Scientist: The target is a DUF3293 domain-containing protein from Actinomycetes: MAHEHSDFQWTASSTLAQCTQGDYPWQHYLQTAVEFEGDRQAGTVWPVDCGEIGCEQPPLGPLHIITTVQPDSNPTSAENLARMAVLDHELQTAGIASITAIGVSFDGTHREESRAVFGLDDGQARALGLRFGQVAIFGWRGPRWSLLACATDRQEHRRWRWESLTTQ

The starting binder is a nanobody: QVQLVESGGGLVQAGGSLRLSCTASGRTDSIRLMAWFRQAPGKEREFLATVSVRSGFAYYMDSVKGRFTISRDKGKNTVYLQMDSLKPEDTAVYYCTAGGSGRDGELYWGQGTQVTVSS

The two are predicted to dock like this:
């Protein structure tokens, strides 16, 4: 059985906008690394000021990181997993390429499944994030890693460091 | 399935230094990151720093950046926390952690080692 977007409640845009007005959850998003799996591009991007290697030539992208986990909800609940399937279906129907990505807090205590989505500009990606109840999304293009609010104009930009899993 | 043992805690005067170490044993081949946390009495647990055991890449929280250095011993599942310019506010139990990757990555915790910084 396929779920549709209308089968779920999504966090309202006014609530999403309010969530961008202070440190929480914004500071937590700034301390989130993203893991990618795969044979040739497995690794982790750390959105920190530039290290030595990888700052100019990312192994992936341009891309955006988008989840469907609702603010302050359990990322592994059955409802949030079913929400992800809706995003997957809409991306597939629209012909938009995506791969699995895992958001991981810098301290390692929180993990959240997401999608790395290709082929969108920042405005399109923010609109998609807003449709799926997201306070903010990530963007990765060249030397820039971005945290982009979906319901407001708040943004923050970082450089990044890449830690490859395919090099011994 | 992974056991972590911290050592190196103790009593030190303010301005002094300590070096903590943490060794992982058991099924360690999946460990990718090791980290240090601390918890002072009555306070929430605080993340301090992490290091990749494979690459040596390290990240620090602002509260300890410049004073603490995390490192790992190549070829061993041992990490260190060098703590310099210690302050009474650094008094806490210090915990080592180890974790893998992927959606099922599990975080293992050590028993902790006490650090006490006297004025």
């Amino acid at each position: 059985m396929a779920h549709e977007h209308s089968d779920f409640q999504w966090t309202a845009s006014s609530t999403l906008a309010q969530c961008t007005q202070g440190d929480y959850p914004w500071q937590h998003y700034l301390q989130t690394a993203v893991e990618f799996e795969g044979d040739r591009q497995a690794g982790t991007v750390w959105p920190v000021d530039c290290g030595e290697i990888g700052c100019e030539q990312p192994p992936l992208g341009p891309l955006h990181i988008i989840t469907t986990v609702q603010p302050d909800s359990n990322p592994t609940s059955a409802e949030n997993l079913a929400r992800m399937a809706v995003l997957d279906h809409e991306l597939q129907t629209a012909g938009i390429a995506s791969i699995t990505a895992i958001g991981v807090s810098f301290d390692g205590t929180h993990r959240e499944e997401s999608r790395a989505v290709f082929g969108l500009d920042d405005g399109q990606a923010r609109a998609l994030g807003l449709r799926f109840g997201q306070v903010a999304i990530f963007g990765w293009r060249g030397p820039r890693w971005s945290l982009l609010a979906c319901a407001t104009d708040r943004q923050e930009h970082r450089r990044w460091r890449w830690e490859s899993l395919t090099t011994q | 399935q992974v056991q972590l043992v911290e050592s190196g805690g103790g009593l030190v005067q303010a301005g002094g230094s300590l070096r903590l170490s943490c060794t992982a044993s058991g099924r360690t081949d999946s460990i990718r990151l090791m980290a240090w946390f601390r918890q002072a009495p009555g306070k929430e647990r605080e993340f301090l720093a992490t290091v990749s055991v494979r690459s040596g890449f390290a990240y620090y929280m602002d509260s300890v950046k410049g004073r603490f250095t995390i490192s790992r011993d190549k070829g061993k599942n041992t990490v260190y926390l060098q703590m310099d310019s210690l302050k009474p506010e650094d008094t806490a139990v210090y915990y080592c952690t180890a974790g893998g990757s992927g959606r099922d990555g599990e975080l293992y915790w050590g028993q902790g080692t006490q650090v006490t910084v006297s004025s």

Where does it sit?

Colleague: Across target strands and loops. Numbering sequentially, without an antibody scheme, its CDR1 and CDR2 loops cover the region around target Trp46, Glu163 and Leu165. CDR3 meets target Glu35, Arg111 and Glu113, while framework Phe37 and Phe47 rest on the target loop from Phe106 to Thr109. All structures and outcomes here are computed predictions, not laboratory measurements.

Scientist: In the first trial, binder Ser101 in CDR3 only grazes target Glu35 and Arg111. Does Ser101Arg make it bind better?

Colleague: Yes, predicted binding goes up, so this becomes the parent sequence. The arginine forms a salt bridge with target Glu37, hydrogen-bonds to Thr44 and the backbone of Phe36 and Gly43, and lies against Glu35 and Leu165. Its length and positive charge probably suit this acidic patch.

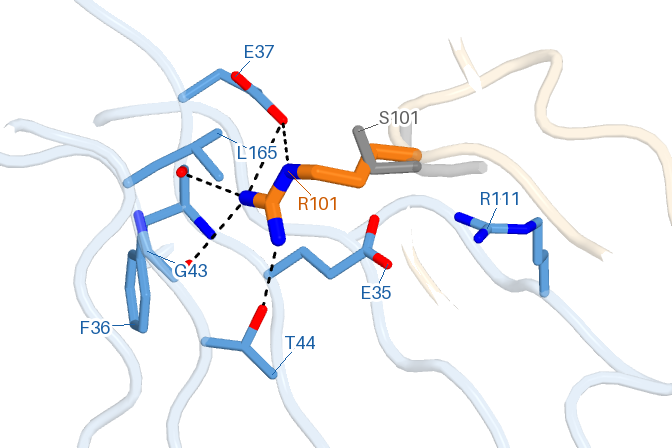
Ser101Arg, with the old side chain gray, the new one orange, and target residues including Phe36, Glu37 and Gly43 blue. Here and below, any dashes link polar atoms that lie close in one sampled model; only those that persist from model to model count as bonds in the text.

Scientist: If Arg101Glu, replacing that partner of target Glu37, were the only difference from the parent sequence, would binding remain the same?

Colleague: No, it is predicted to decrease, so Arg101 stays. Glutamate only brushes target Glu35, Arg111 and Leu165. It cannot donate those hydrogen bonds, and the nearby acids may repel it.

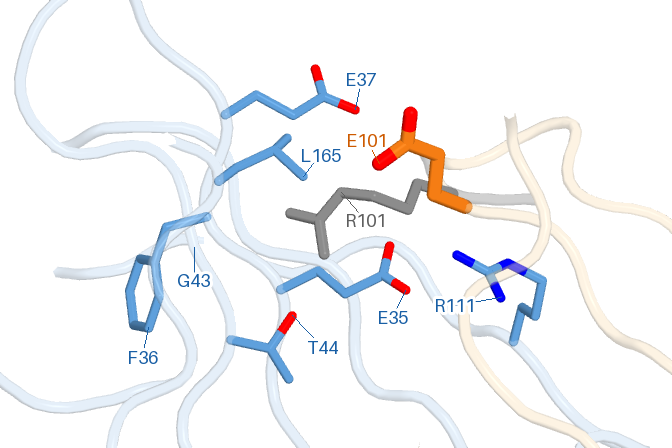
Arg101Glu beside target Glu35, Glu37, Arg111 and Leu165.

Scientist: Binder Phe57 in CDR2 rests against target Trp46 and Arg161. Is Phe57Ser a gain-of-affinity mutation?

Colleague: No, it sharply reduces predicted affinity. Serine hardly reaches target Arg161, and a new salt bridge from binder Lys65 to target Asp49 doesn't compensate. The likely cost is losing the ring's broad packing surface.

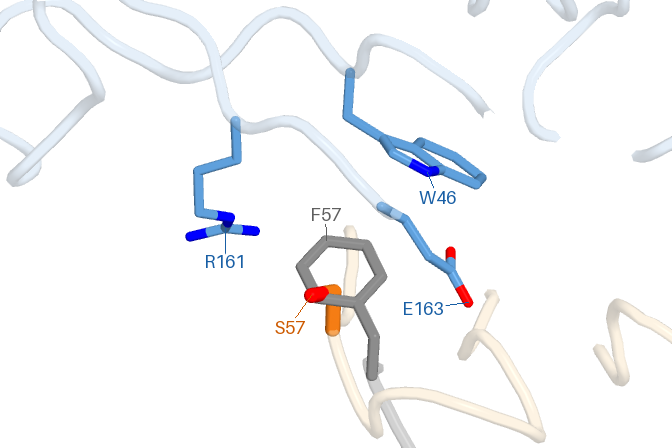
Phe57Ser with target Trp46, Arg161 and Glu163.

Scientist: Next, Phe57Leu replaces that same ring, and Ser52Thr changes a CDR2 residue hydrogen-bonded to target Glu163. Keep or toss the pair?

Colleague: Toss; modelled binding is far worse. Binder Leu57 touches target Trp46, Val48 and Arg161, while binder Thr52 keeps the hydrogen bond and meets target Trp46. Elsewhere, some hydrogen bonds appear, but binder Thr50 loses target Trp46, and binder Arg101 loses target Glu35 and Thr44. Leucine may be a poor substitute for a flat ring, though this trial can't separate the mutations.

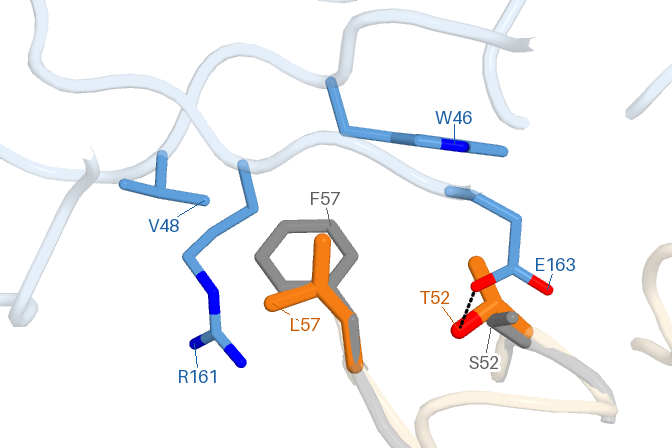
Ser52Thr and Phe57Leu near target Trp46, Val48, Arg161 and Glu163, with the old binder laid onto the new pose.

Scientist: In the parent sequence, CDR2's Arg54 lies against target Leu165 and Gln168. Does Arg54Ile improve binding?

Colleague: Yes, predicted binding rises, and Ile54 joins the parent sequence. It has no consistent contact with the target, so the contacts don't explain the gain.

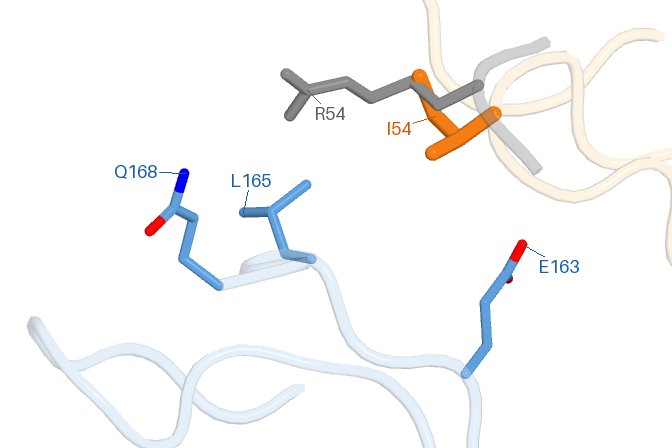
Arg54Ile with target Glu163, Leu165 and Gln168.

Scientist: Binder Leu33 in CDR1 leans on target Trp46. With Leu33Arg as the only change, would binding remain the same?

Colleague: Yes, it is expected to stay about the same, and the parent sequence keeps leucine. Arginine also rests on target Trp46, perhaps using its hydrocarbon stem much as leucine uses its side chain.

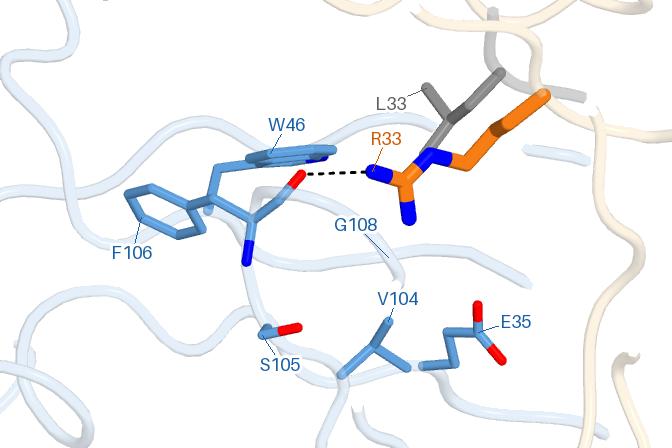
Leu33Arg with target residues including Glu35, Trp46 and Phe106.

Scientist: Binder Tyr59 in CDR2 contacts target Val48 and Phe106. Does Tyr59Phe gain affinity?

Colleague: No, predicted affinity is essentially unchanged, so tyrosine stays. Phenylalanine makes the same contacts, suggesting that the ring does the packing and the hydroxyl adds little.

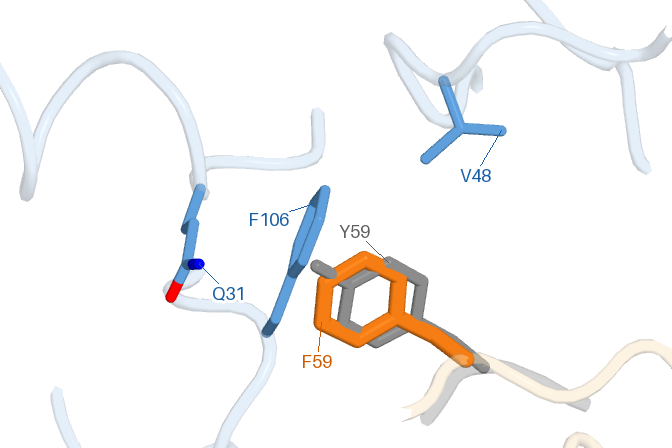
Tyr59Phe beside target Gln31, Val48 and Phe106.

Scientist: In CDR1, Arg32 touches target Leu165, and Leu33 touches target Trp46. Arg32Leu with Leu33Met: keep or toss?

Colleague: Keep; computed binding improves, and both enter the parent sequence. Each retains its target partner. Binder Phe57 gains packing against target Val48 and Glu163, although binder Ser52 loses its hydrogen bond to that glutamate and Ser55 its packing there. Binder Arg101 also stops resting on target Glu35. The nonpolar pair may fit its hydrophobic partners better, but neither mutation can take the credit alone.

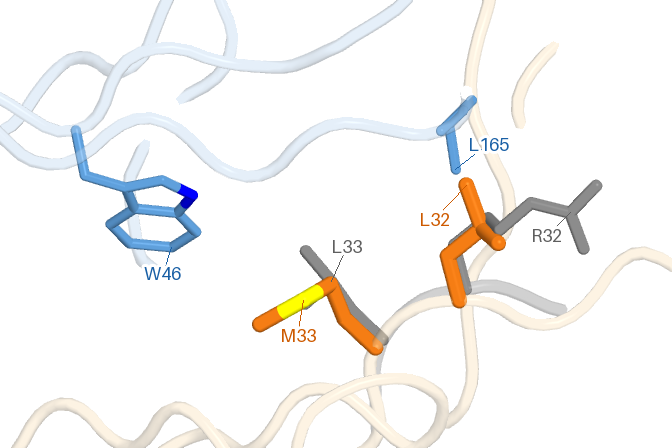
Arg32Leu and Leu33Met with target Trp46 and Leu165.

Scientist: Binder Phe57 now touches target Trp46, Val48, Arg161 and Glu163. Does Phe57Ile make the nanobody bind better?

Colleague: No, it is predicted to bind far worse. The nanobody takes a different pose, with no lasting target contact at Ile57. Hydrophobicity alone seems insufficient, and the ring's size and flatness probably matter.

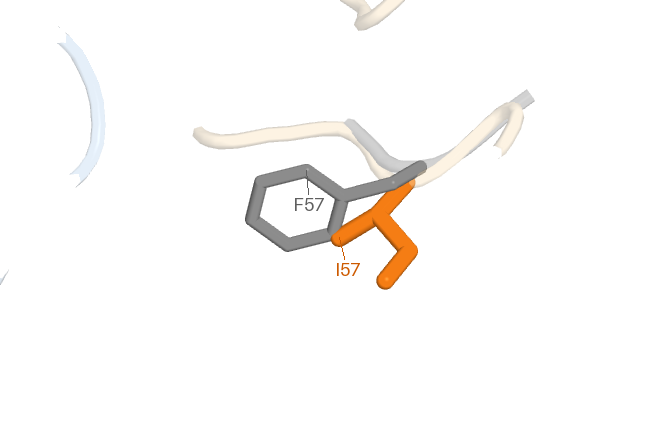
Phe57Ile, with the old binder laid onto the new pose and no target residue close enough to draw.

Scientist: Binder Val53 in CDR2 makes no regular target contact. Would Val53Trp alone leave binding the same?

Colleague: No, predicted binding decreases, so valine stays. Tryptophan finds no stable partner either, and binder Ser52 regains its hydrogen bond to target Glu163. These contacts leave the decline unexplained.

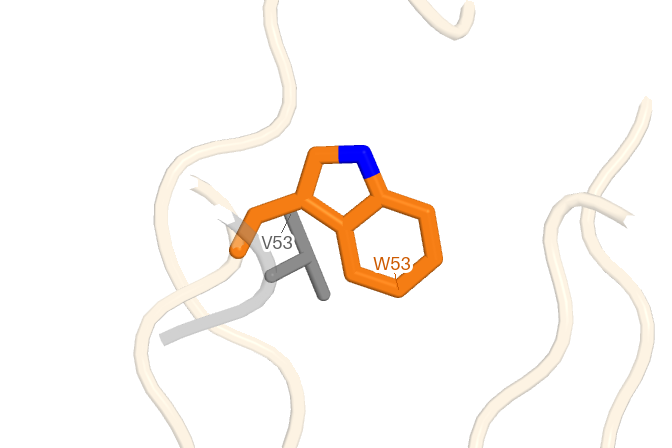
Val53Trp, with no target residue near enough to show.

Scientist: Back to the binder ring beside target Trp46 and Arg161. Is Phe57Asn an affinity gain?

Colleague: No, computed affinity falls steeply. The pose changes, and Asn57 has no persistent target contact. Like serine, this small polar residue presumably can't replace the ring's packing.

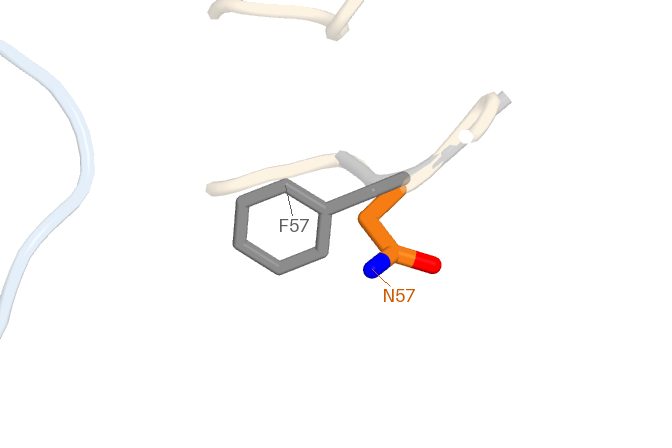
Phe57Asn, with the old binder overlaid on the new pose and no target residue within drawing range.

Scientist: Now Phe57Ile replaces that ring alongside Gly100Thr, at a CDR3 glycine whose backbone hydrogen-bonds to target Arg111. Keep or toss?

Colleague: Toss; predicted binding worsens greatly. The pose shifts, neither new residue holds a target contact, and binder Tyr59 loses target Val48. Phe57Ile was already very costly alone, so this says little about Gly100Thr.

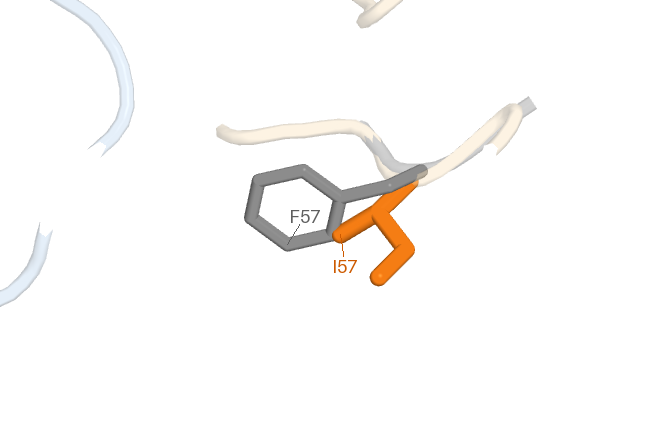
Phe57Ile in the double mutant, with the old binder laid onto the new pose and no target residue close enough to draw.

Scientist: Binder Arg101 currently hydrogen-bonds to the backbone of target Phe36 and Gly43 and touches Leu165. Does reverting it, Arg101Ser, improve binding?

Colleague: No, modelled binding drops sharply. The nanobody sits differently, with serine just skimming target Gln92 and Ser98. Arginine's reach may help anchor this parent sequence, although the starting design occupied the original site with serine.

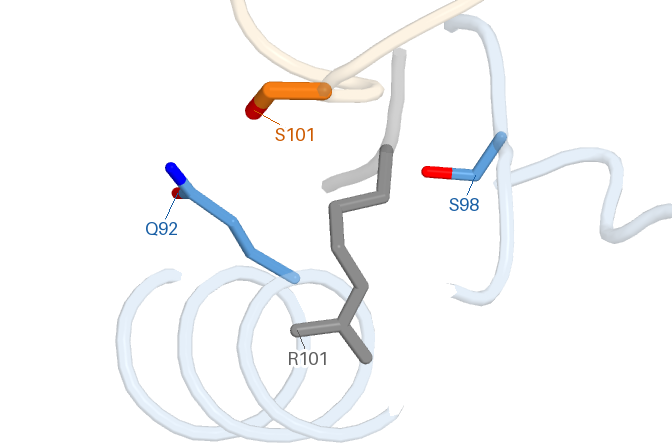
Arg101Ser near target Gln92 and Ser98, with the old binder overlaid on the new pose.

Scientist: If Arg101Asn were the only change, putting another hydrogen-bond donor by target Phe36 and Gly43, would binding hold steady?

Colleague: No, it is predicted to fall a long way. In an altered pose, asparagine hydrogen-bonds to the backbone of target Asp88 instead. Together with serine and glutamate, it suggests that polarity isn't enough without arginine's length and positive charge.

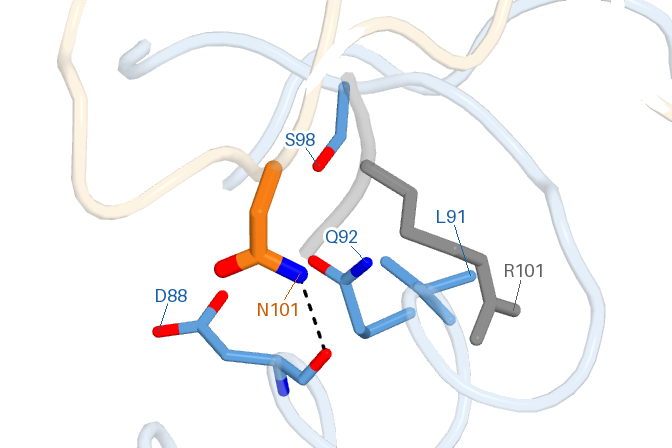
Arg101Asn near target Asp88, Leu91, Gln92 and Ser98, with the old binder laid onto the new pose.

Scientist: Binder Ser55 in CDR2 hydrogen-bonds to target Glu163. Is Ser55Tyr a gain-of-affinity mutation?

Colleague: No, predicted affinity is much lower. The nanobody adopts another pose, where tyrosine lies against target Ala94 and Gly95 and hydrogen-bonds to the Ala94 backbone. Its ring may be too bulky to place a hydroxyl where serine did.

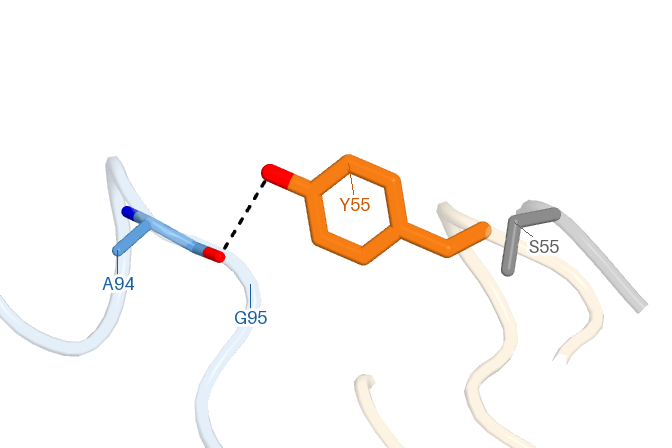
Ser55Tyr beside target Ala94 and Gly95, with the old binder overlaid on the new pose.

Scientist: Which design comes out best overall?

Colleague: The one carrying Arg32Leu, Leu33Met, Arg54Ile and Ser101Arg. It is predicted to bind far better than the start, with a confidently modelled interface. Its sequence is: QVQLVESGGGLVQAGGSLRLSCTASGRTDSILMMAWFRQAPGKEREFLATVSVISGFAYYMDSVKGRFTISRDKGKNTVYLQMDSLKPEDTAVYYCTAGGRGRDGELYWGQGTQVTVSS

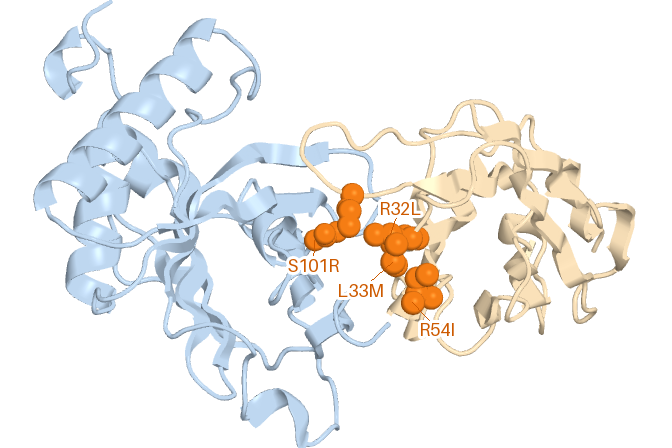
The final complex, with the target pale blue, the binder pale orange and side chains that differ from the start as orange spheres.

Scientist: So what does this target want from a binder?

Colleague: The predictions most clearly favor phenylalanine at binder position 57, against target Trp46, Val48, Arg161 and Glu163, and arginine at binder position 101, reaching the backbone of target Phe36 and Gly43. They also favor a small hydrogen-bonding serine at binder position 55, facing target Glu163. The binder's nonpolar Leu32 and Met33 do well as a pair, its position 59 accepts tyrosine or phenylalanine, and isoleucine beats arginine at 54 for no evident reason.

The binder's framework phenylalanines, its CDR3 backbone hydrogen bonds and its Arg103 salt bridge to target Glu113 also persist, though no trial isolates their worth. On the binder, the predictions argue against giving up the ring at 57, using shorter or acidic residues at 101, and putting bulky aromatics at 53 or 55.